# A nanobody against a Lactobacillaceae metal-sulfur cluster biosynthetic enzyme

A phenylalanine, set just after a proline in a helix near the C-terminus, is the most distinctive residue of this site. The target is a metal-sulfur cluster biosynthetic enzyme from Lactobacillaceae, or possibly one domain of it, and the binder is a 113-residue nanobody (VHH). All structures and binding effects here are computed, and none is measured.

Target sequence: MDESQHNRIMAVLTTVIDPELRLDVVNLGFINQVTFDQSGLLVIKLDSATMGCPISAIIEALVKEALAVLPEVVSVRVEHVWQPQWAINHMSPFARMSLGLY

Starting nanobody: QVQLVESGGGLVQPGRSLRLSCAASGYSISYFPAAWYRQAPGKQRELVASIDGNGNSLYADSVKGRFTISRDNGKNTVYLQMNSLKPEDTAVYYCNVWPDEYWGQGTQVTVSS

Computed backbone of the complex, before any changes:
Amino acid sequence: MDESQHNRIMAVLTTVIDPELRLDVVNLGFINQVTFDQSGLLVIKLDSATMGCPISAIIEALVKEALAVLPEVVSVRVEHVWQPQWAINHMSPFARMSLGLY
Amino acid sequence: QVQLVESGGGLVQPGRSLRLSCAASGYSISYFPAAWYRQAPGKQRELVASIDGNGNSLYADSVKGRFTISRDNGKNTVYLQMNSLKPEDTAVYYCNVWPDEYWGQGTQVTVSS
């Protein structure tokens, strides 16, 4: 995956808002890994604050919906990961500042 | 591979302005959150300003109204415009680009008469 593809994918992911925290998934540190292969399969490893919670399924659905705008993407798979366990230090400085957690 | 290079620091008199630059190489900073931190001698490093991937910005109370963080994705660069500088702003200023762990060497800002 080249830098241009990575940037387009990340730009789309910044539009995906966690409904409880009202911050995007990139700021929240929920995006563990992004891989995109020659067949057009995009795999998102999602590491959220709540393992197995219904909010994780909501975030997954929103991620898939948002990435559908990319014409080069044939399919999107979201994999939920729990290692390393999500922690506040996964948040961006902006997210921590926005939530008063600096 | 990833390098962040801060520049634009210097010695200035109170009330003057400086513009800090943070140029990134080996990594595109487009749509990623970025921040400026500072560390004065004997103090903990503190978050000064932050900008998210959509261009929204937040500031520490001590600099609000005087400092402006911005970015130019075409130049792969983050800026900090520092106006109305005070002696209290004397510190080494560091930029950081998310995902965290990418830090520059820092640029010294000294404000004194």
């Amino acid at each position: 995956m080249d830098e241009s593809q990575h940037n387009r994918i990340m730009a789309v992911l910044t539009t995906v808002i966690d409904p409880e925290l009202r911050l995007d998934v990139v700021n929240l540190g929920f995006i563990n890994q992004v891989t995109f292969d020659q067949s057009g399969l995009l795999v998102i490893k999602l590491d959220s604050a709540t393992m197995g919670c219904p909010i994780s399924a909501i975030i997954e659905a929103l991620v898939k919906e948002a990435l559908a705008v990319l014409p080069e993407v044939v399919s999107v798979r979201v994999e939920h990961v729990w290692q390393p366990q999500w922690a506040i230090n996964h948040m961006s400085p902006f997210a921590r500042m926005s939530l008063g957690l600096y | 591979q990833v390098q962040l290079v801060e520049s634009g620091g210097g010695l200035v008199q109170p009330g003057r302005s400086l513009r800090l630059s943070c140029a990134a190489s080996g990594y595109s900073i487009s749509y990623f959150p970025a921040a400026w931190y500072r560390q004065a001698p004997g103090k903990q490093r503190e978050l000064v300003a932050s900008i998210d991937g959509n261009g929204n910005s937040l500031y520490a109370d001590s600099v609000k109204g005087r400092f402006t963080i911005s970015r130019d994705n075409g130049k792969n660069t983050v800026y900090l415009q520092m106006n109305s500088l005070k002696p209290e702003d004397t510190a080494v200023y560091y930029c950081n680009v998310w995902p965290d762990e990418y830090w520059g060497q820092g640029t010294q800002v000294t404000v004194s008469s």

Numbering runs sequentially along each chain and follows no antibody scheme. Each step mutates the reference, meaning the best design so far. The starting nanobody is the first reference, and it has no reliably modelled position on the target.

## CDR1, CDR2 and the target's P93–F94 patch

Step 1 makes I51->R and Y59->G in CDR2, where neither original residue has contacts that can be assigned. The predicted hold on the target is neither tighter nor looser. The nanobody still finds no definite placement, and neither mutation is kept.

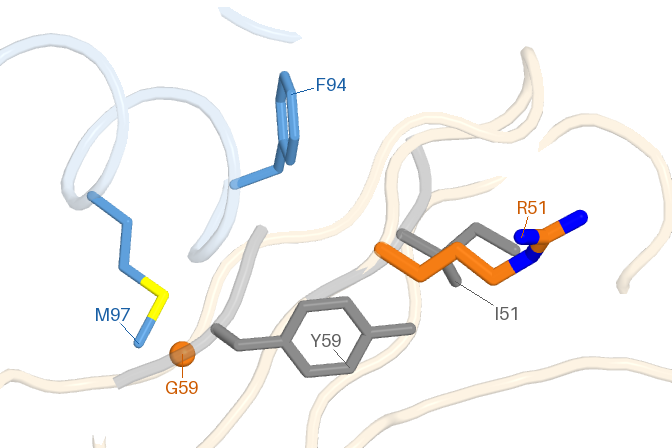
I51->R and Y59->G near target F94 and M97, with old side chains in gray, new ones in orange and target residues in blue. The close-ups each come from a single predicted structure, whose polar contacts are dashed; the text counts only contacts that most of the models share.

Step 2 evaluates P33->I in CDR1, again with no known contacts to start from. The result is a tighter predicted binder and becomes the reference. A credible pose appears, with I33 against target S92, P93 and F94. A branched hydrocarbon plausibly suits the nonpolar proline and phenylalanine rings.

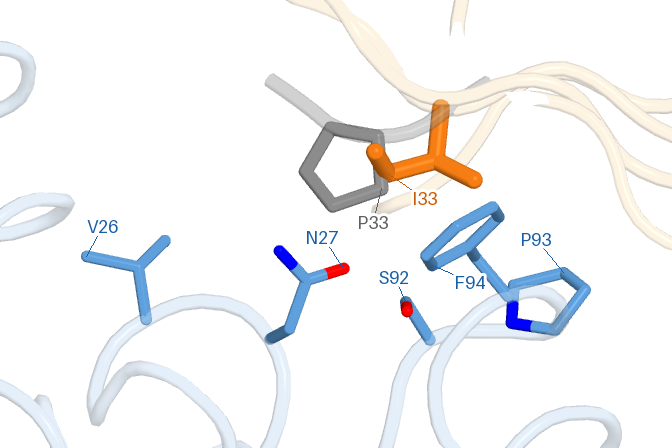
P33->I with target V26, N27, S92, P93 and F94.

Step 3 pairs Y31->F with F32->L in CDR1. Binder Y31 rests on target N7, while F32 has no consistent partner. The variant is predicted to outperform the reference, and both mutations carry forward. Neither new side chain holds a lasting contact, so the contacts leave the gain unexplained.

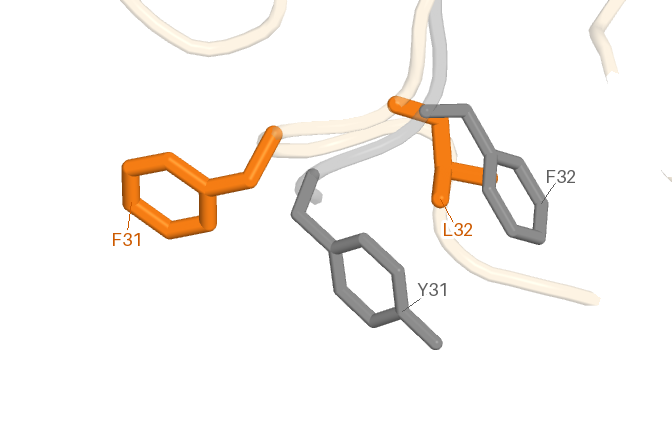
Y31->F and F32->L, with the old binder overlaid on the new pose and no target residue near enough to draw.

Step 4 makes S50->I and S57->R in CDR2. Binder S50 lies against target P93 and F94 and hydrogen-bonds to the F94 backbone, while S57 only grazes F94. The predicted hold is far looser, and the pair is dropped. The nanobody loses its defined pose. Isoleucine cannot make the serine's hydrogen bond and may crowd the patch, though the arginine could also be responsible.

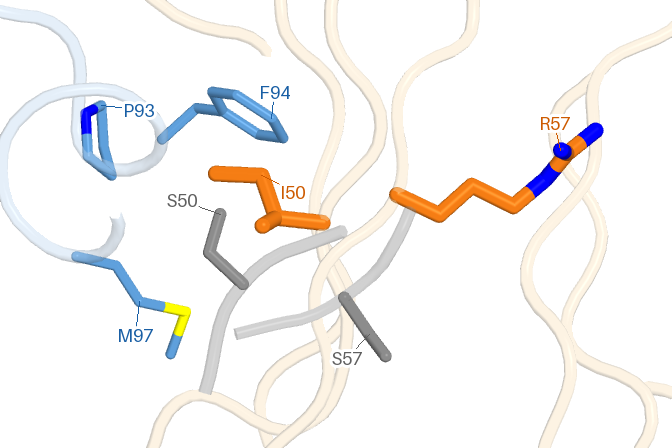
S50->I and S57->R with target P93, F94 and M97.

## CDR3 and the target's H90 segment

Step 5 combines I33->P in CDR1 with P99->S and E101->K in CDR3. Binder I33 touches target S92 and P93, and the CDR3 residues have no steady partners. The result is a tighter predicted binder, and all three mutations are kept.

The pose shifts. The restored P33 meets target V26 and S92. Binder S99 sits against H90 and hydrogen-bonds to the backbone of H90, M91 and S92, while K101 bonds to the backbone of target N32. On the target's N-terminal helix, binder Y27 reaches H6, S28 bonds to N7 and F31 meets M10. Binder L47 and A60 leave target Y102, and S50 loses its bond to F94. The new CDR3 hydrogen bonds may anchor this arrangement, but the gain belongs to the three mutations together.

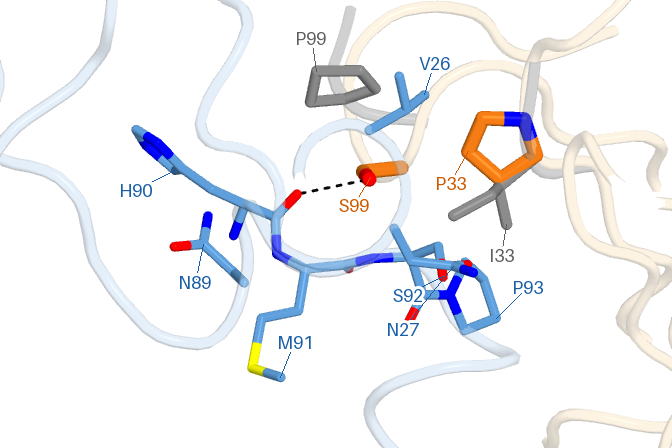
I33->P and P99->S with target V26, N27 and N89 to P93, the old binder overlaid on the new pose.

## Across the CDRs, from target H6 to M97

Step 6 makes Y27->T in CDR1, where the tyrosine leans on target H6. The variant performs better than the reference in the prediction and replaces it. T27 only brushes H6, and binder S99 loses its bond to the M91 backbone, so the contacts do not account for the improvement.

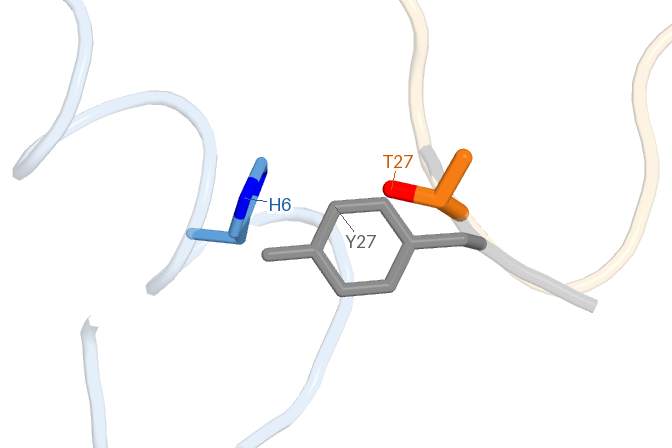
Y27->T with target H6.

Step 7 makes D52->S and L58->M in CDR2. Binder D52 hydrogen-bonds to target N27 and touches N27 and F94, though it lies near the like-charged D24. Binder L58 covers target F94, M97 and S98. The modelled hold is much looser, and neither mutation is kept. M58 retains the leucine's partners and binder D100 gains target N89, but S52 touches only F94. Losing N27 may cost more than relieving the charge repulsion returns, although methionine's flexibility could also contribute.

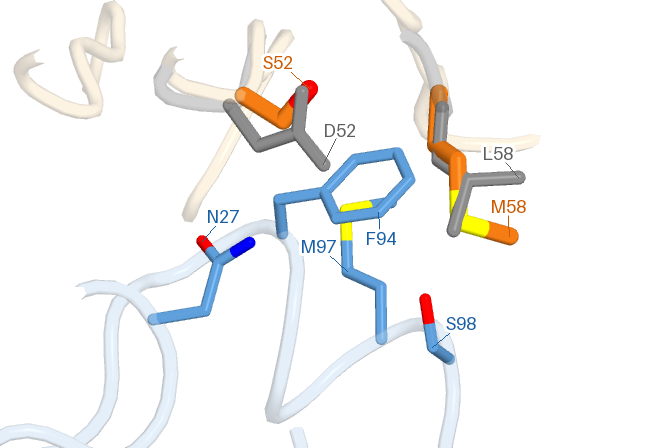
D52->S and L58->M with target N27, F94, M97 and S98.

Step 8 evaluates K101->L in CDR3, replacing the lysine that bonds to the backbone of target N32. The result is a far looser predicted binder and is discarded. L101 finds no stable contact. Leucine has no side-chain hydrogen-bond donor, and the earlier glutamate also lacked a partner, which suggests that lysine's reach and amino group matter here.

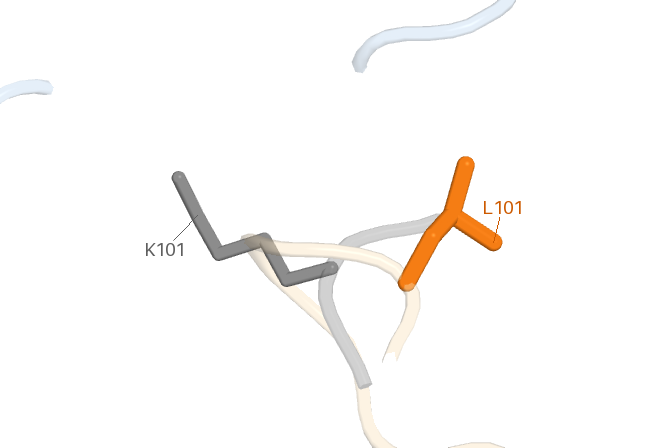
K101->L, with the old binder overlaid on the new pose and no target residue within drawing range.

Step 9 makes L32->D in CDR1, where the leucine lightly touches target M10. The variant is predicted to perform far worse, so leucine stays. D32 just skims target H6 and M10. A carboxylate beside methionine probably gives up water without gaining a good partner, and it may also unsettle the loop.

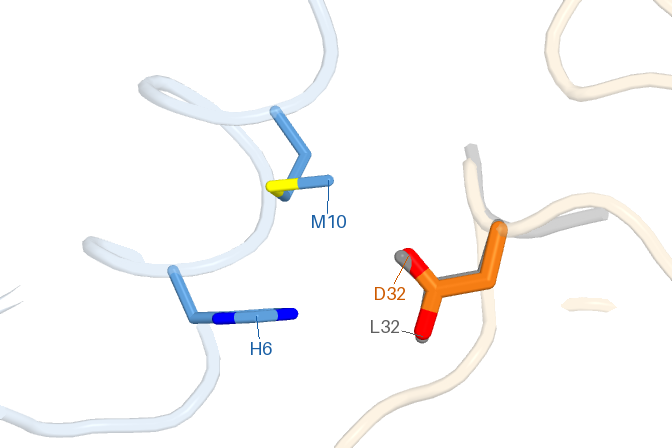
L32->D with target H6 and M10.

Step 10 makes S57->T in CDR2, at a serine in marginal contact with target F94. The predicted hold is tighter, and this becomes the reference. T57 has no persistent contact of its own. Elsewhere, binder L58, S99 and D100 gain packing on target P93, H90 and N89 respectively, while binder A35 and Y37 lose it on P93, and L47 on M97. The benefit looks indirect, perhaps because the branched threonine steadies its strand.

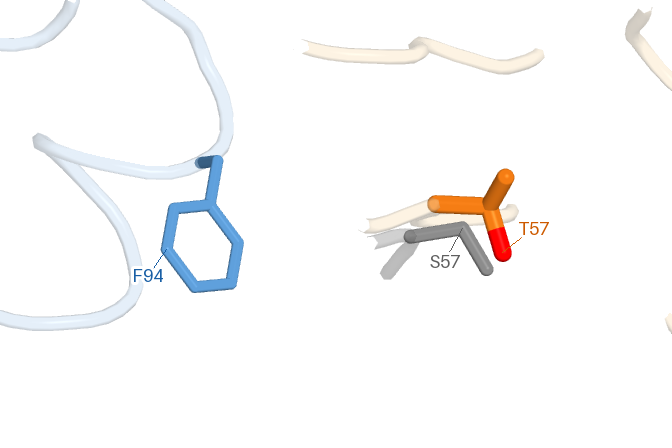
S57->T with target F94.

Step 11 evaluates D52->S alone, at the aspartate that touches and hydrogen-bonds to target N27. The result is a looser predicted binder and is not kept. S52 lies against F94 and no longer reaches N27. This supports the idea that the N27 bond is valuable and that its loss contributed to step 7.

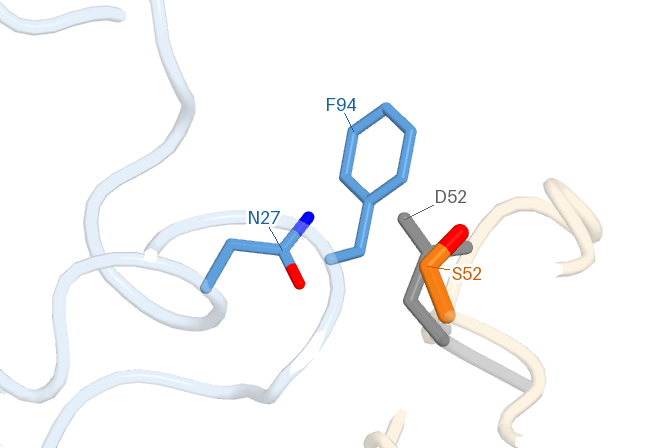
D52->S with target N27 and F94.

Step 12 makes L58->I, where the leucine sits on target P93 and M97. The variant is predicted to perform on par with the reference, which stands. I58 keeps M97 and trades P93 for F94. This nonpolar patch seems to accept either hydrocarbon shape.

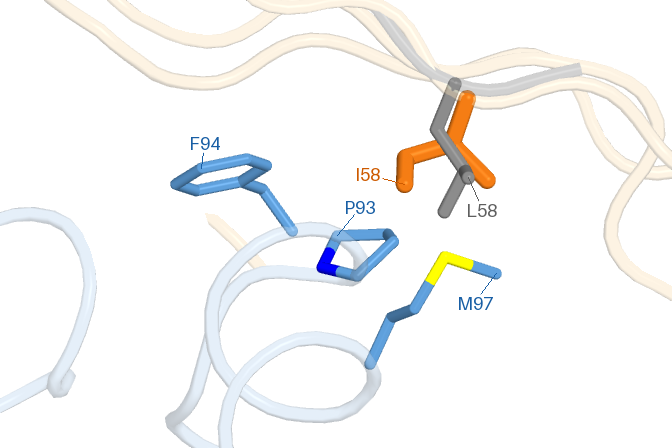
L58->I with target P93, F94 and M97.

Step 13 makes S50->R, at the CDR2 serine now resting on target P93. The predicted hold is far looser, and serine stays. No dependable pose remains. Since the pose also disappears with isoleucine here in step 4, a lack of room is the likeliest reason.

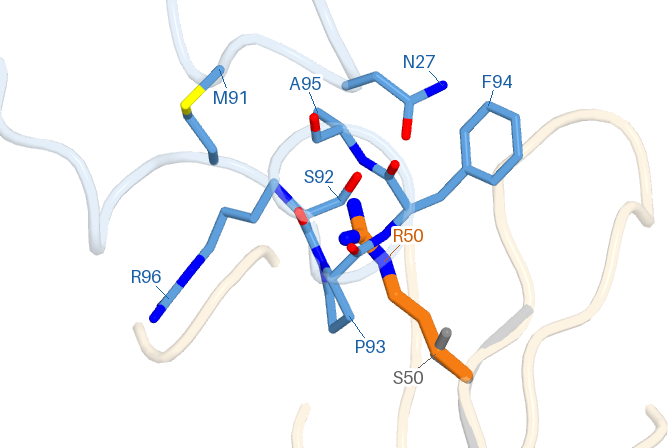
S50->R, overlaid on the earlier design's pose, with target N27 and M91 to R96.

Step 14 evaluates S99->R in CDR3. The serine touches target H90 and bonds to the backbone of H90 and S92. The result is a looser predicted binder, so the reference is unchanged. R99 forms a salt bridge with target D47 and hydrogen-bonds to H90 and to the backbone of G29 and I31. Binder P33 gains target V26, and W98 bonds to the I31 backbone. However, the serine's backbone bonds are gone, and binder D100 leaves N89 and H90. A close fit along this segment appears to be worth more than a long side chain's new partners.

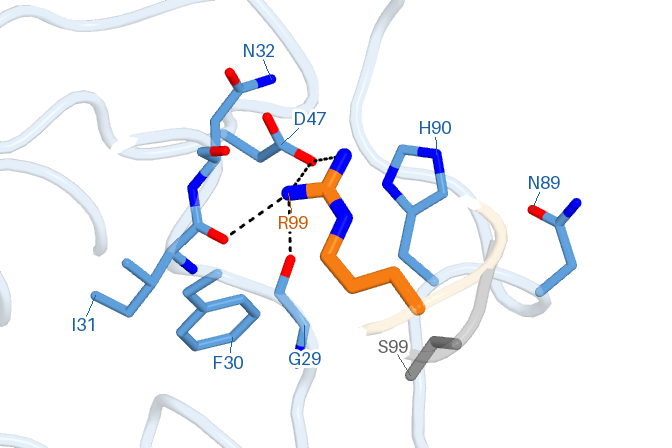
S99->R with target G29 to N32, D47, N89 and H90.

## CDR1 between the target's N-terminal helix and P93

Step 15 makes S28->Y. The serine touches target E3 and H6 and hydrogen-bonds to N7. The variant is predicted to perform better and becomes the reference. Y28 spreads over target D2, E3 and H6, and its backbone bonds to H6. Binder S30 now bonds to H6 through both backbone and side chain, and L32 settles against it. The broad ring probably helps seat CDR1 along the helix, offsetting the lost N7 bond.

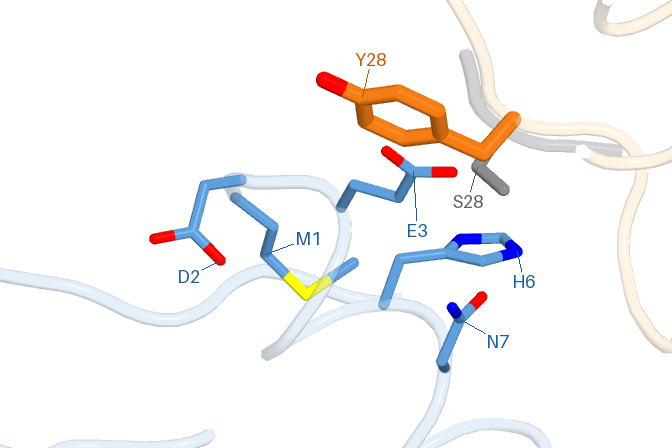
S28->Y with target M1, D2, E3, H6 and N7.

Step 16 makes A35->E, at an alanine that only just reaches target P93. The modelled hold is looser, and the mutation is dropped. E35 presses on P93 and binder W98 gains a bond to the target I31 backbone. Against that, binder Y37 loses its bond to R96, L32 leaves H6 and D52 leaves F94. A charged group beside a nonpolar proline likely disturbs the surrounding fit.

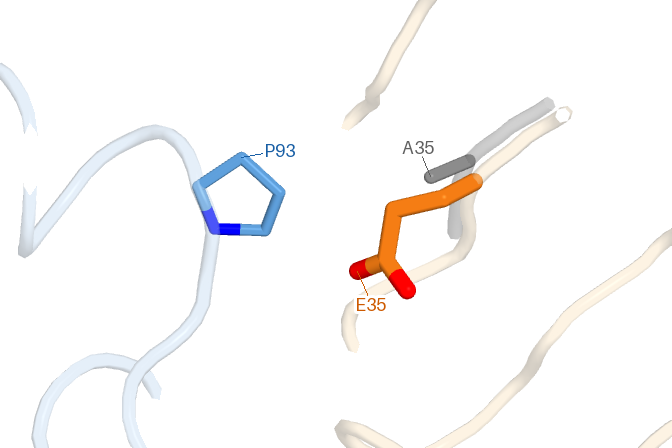
A35->E with target P93.

Step 17 evaluates P33->R, where the proline lies against target S92. The result is a far looser predicted binder and is set aside. The model no longer settles on a pose. Proline and isoleucine have each occupied this position in a defined complex, so arginine is probably too long or too polar for it.

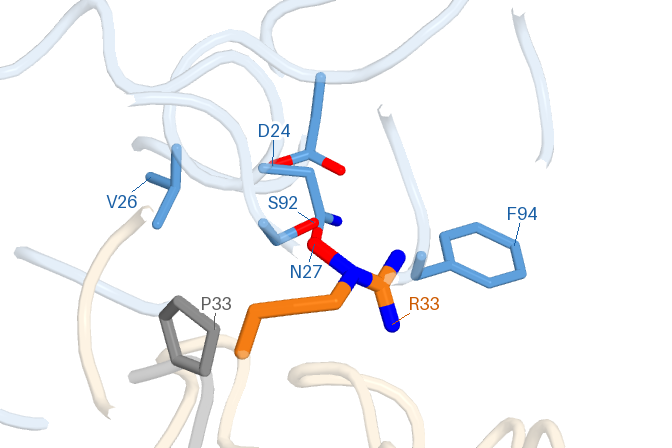
P33->R with target D24, V26, N27, S92 and F94.

Step 18 makes F31->Y, at the ring lying along target N7, M10, A11 and T14. The variant is expected to perform on par with the reference, and phenylalanine is retained. Y31 touches the same residues, suggesting that the ring does the work and the hydroxyl adds little.

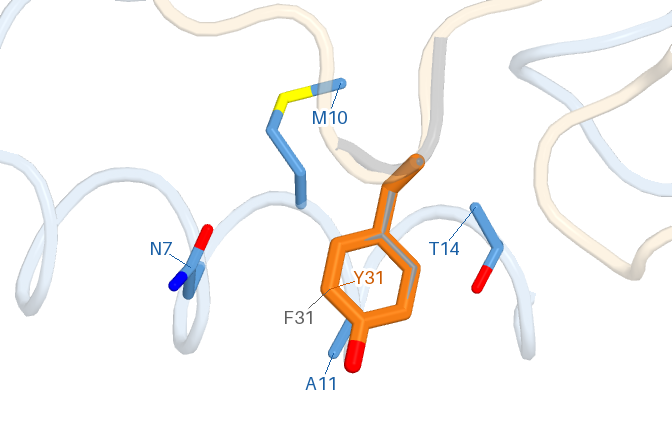
F31->Y with target N7, M10, A11 and T14.

## The whole interface

The best design is the reference from step 15, which carries Y27->T, S28->Y, Y31->F, F32->L, S57->T, P99->S and E101->K. It is predicted to bind far better than the start, with a confidently modelled interface.

Final nanobody: QVQLVESGGGLVQPGRSLRLSCAASGTYISFLPAAWYRQAPGKQRELVASIDGNGNTLYADSVKGRFTISRDNGKNTVYLQMNSLKPEDTAVYYCNVWSDKYWGQGTQVTVSS

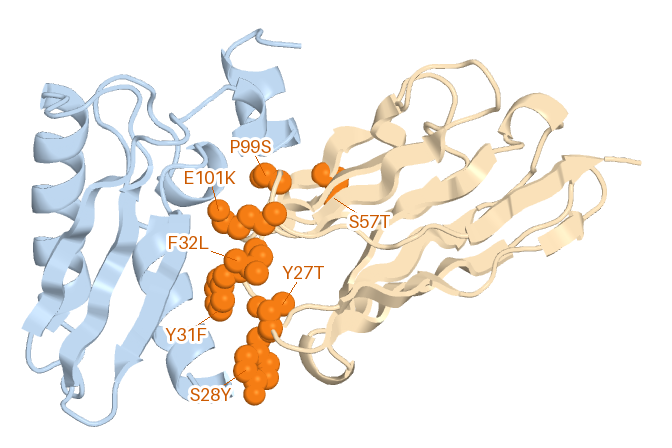
The final complex, with the target in pale blue, the binder in pale orange and side chains that differ from the start as orange spheres.

Along the target's N-terminal helix, the predictions favor aromatic rings at binder 28 and 31, with either phenylalanine or tyrosine at 31. Binder S30 supplies hydrogen bonds to target H6 and N7. Leucine is preferred to aspartate at binder 32, and threonine to tyrosine at 27.

Around target S92, P93, F94 and M97, they favor compact, uncharged residues at binder 33, 35 and 50, threonine at 57, and leucine or isoleucine at 58. Polar partners border this patch, with binder D52 bonding to target N27 and framework Y37 to R96.

In CDR3, they favor a small serine at 99 for the backbone of target H90 and S92, and lysine at 101 for the backbone of N32. Binder W98 and D100 add packing on target I31 and on N89 and H90, respectively.

The predictions argue against arginine at binder 33, 50 or 99, acidic residues at 32 or 35, and giving up the hydrogen bonds of D52 or K101.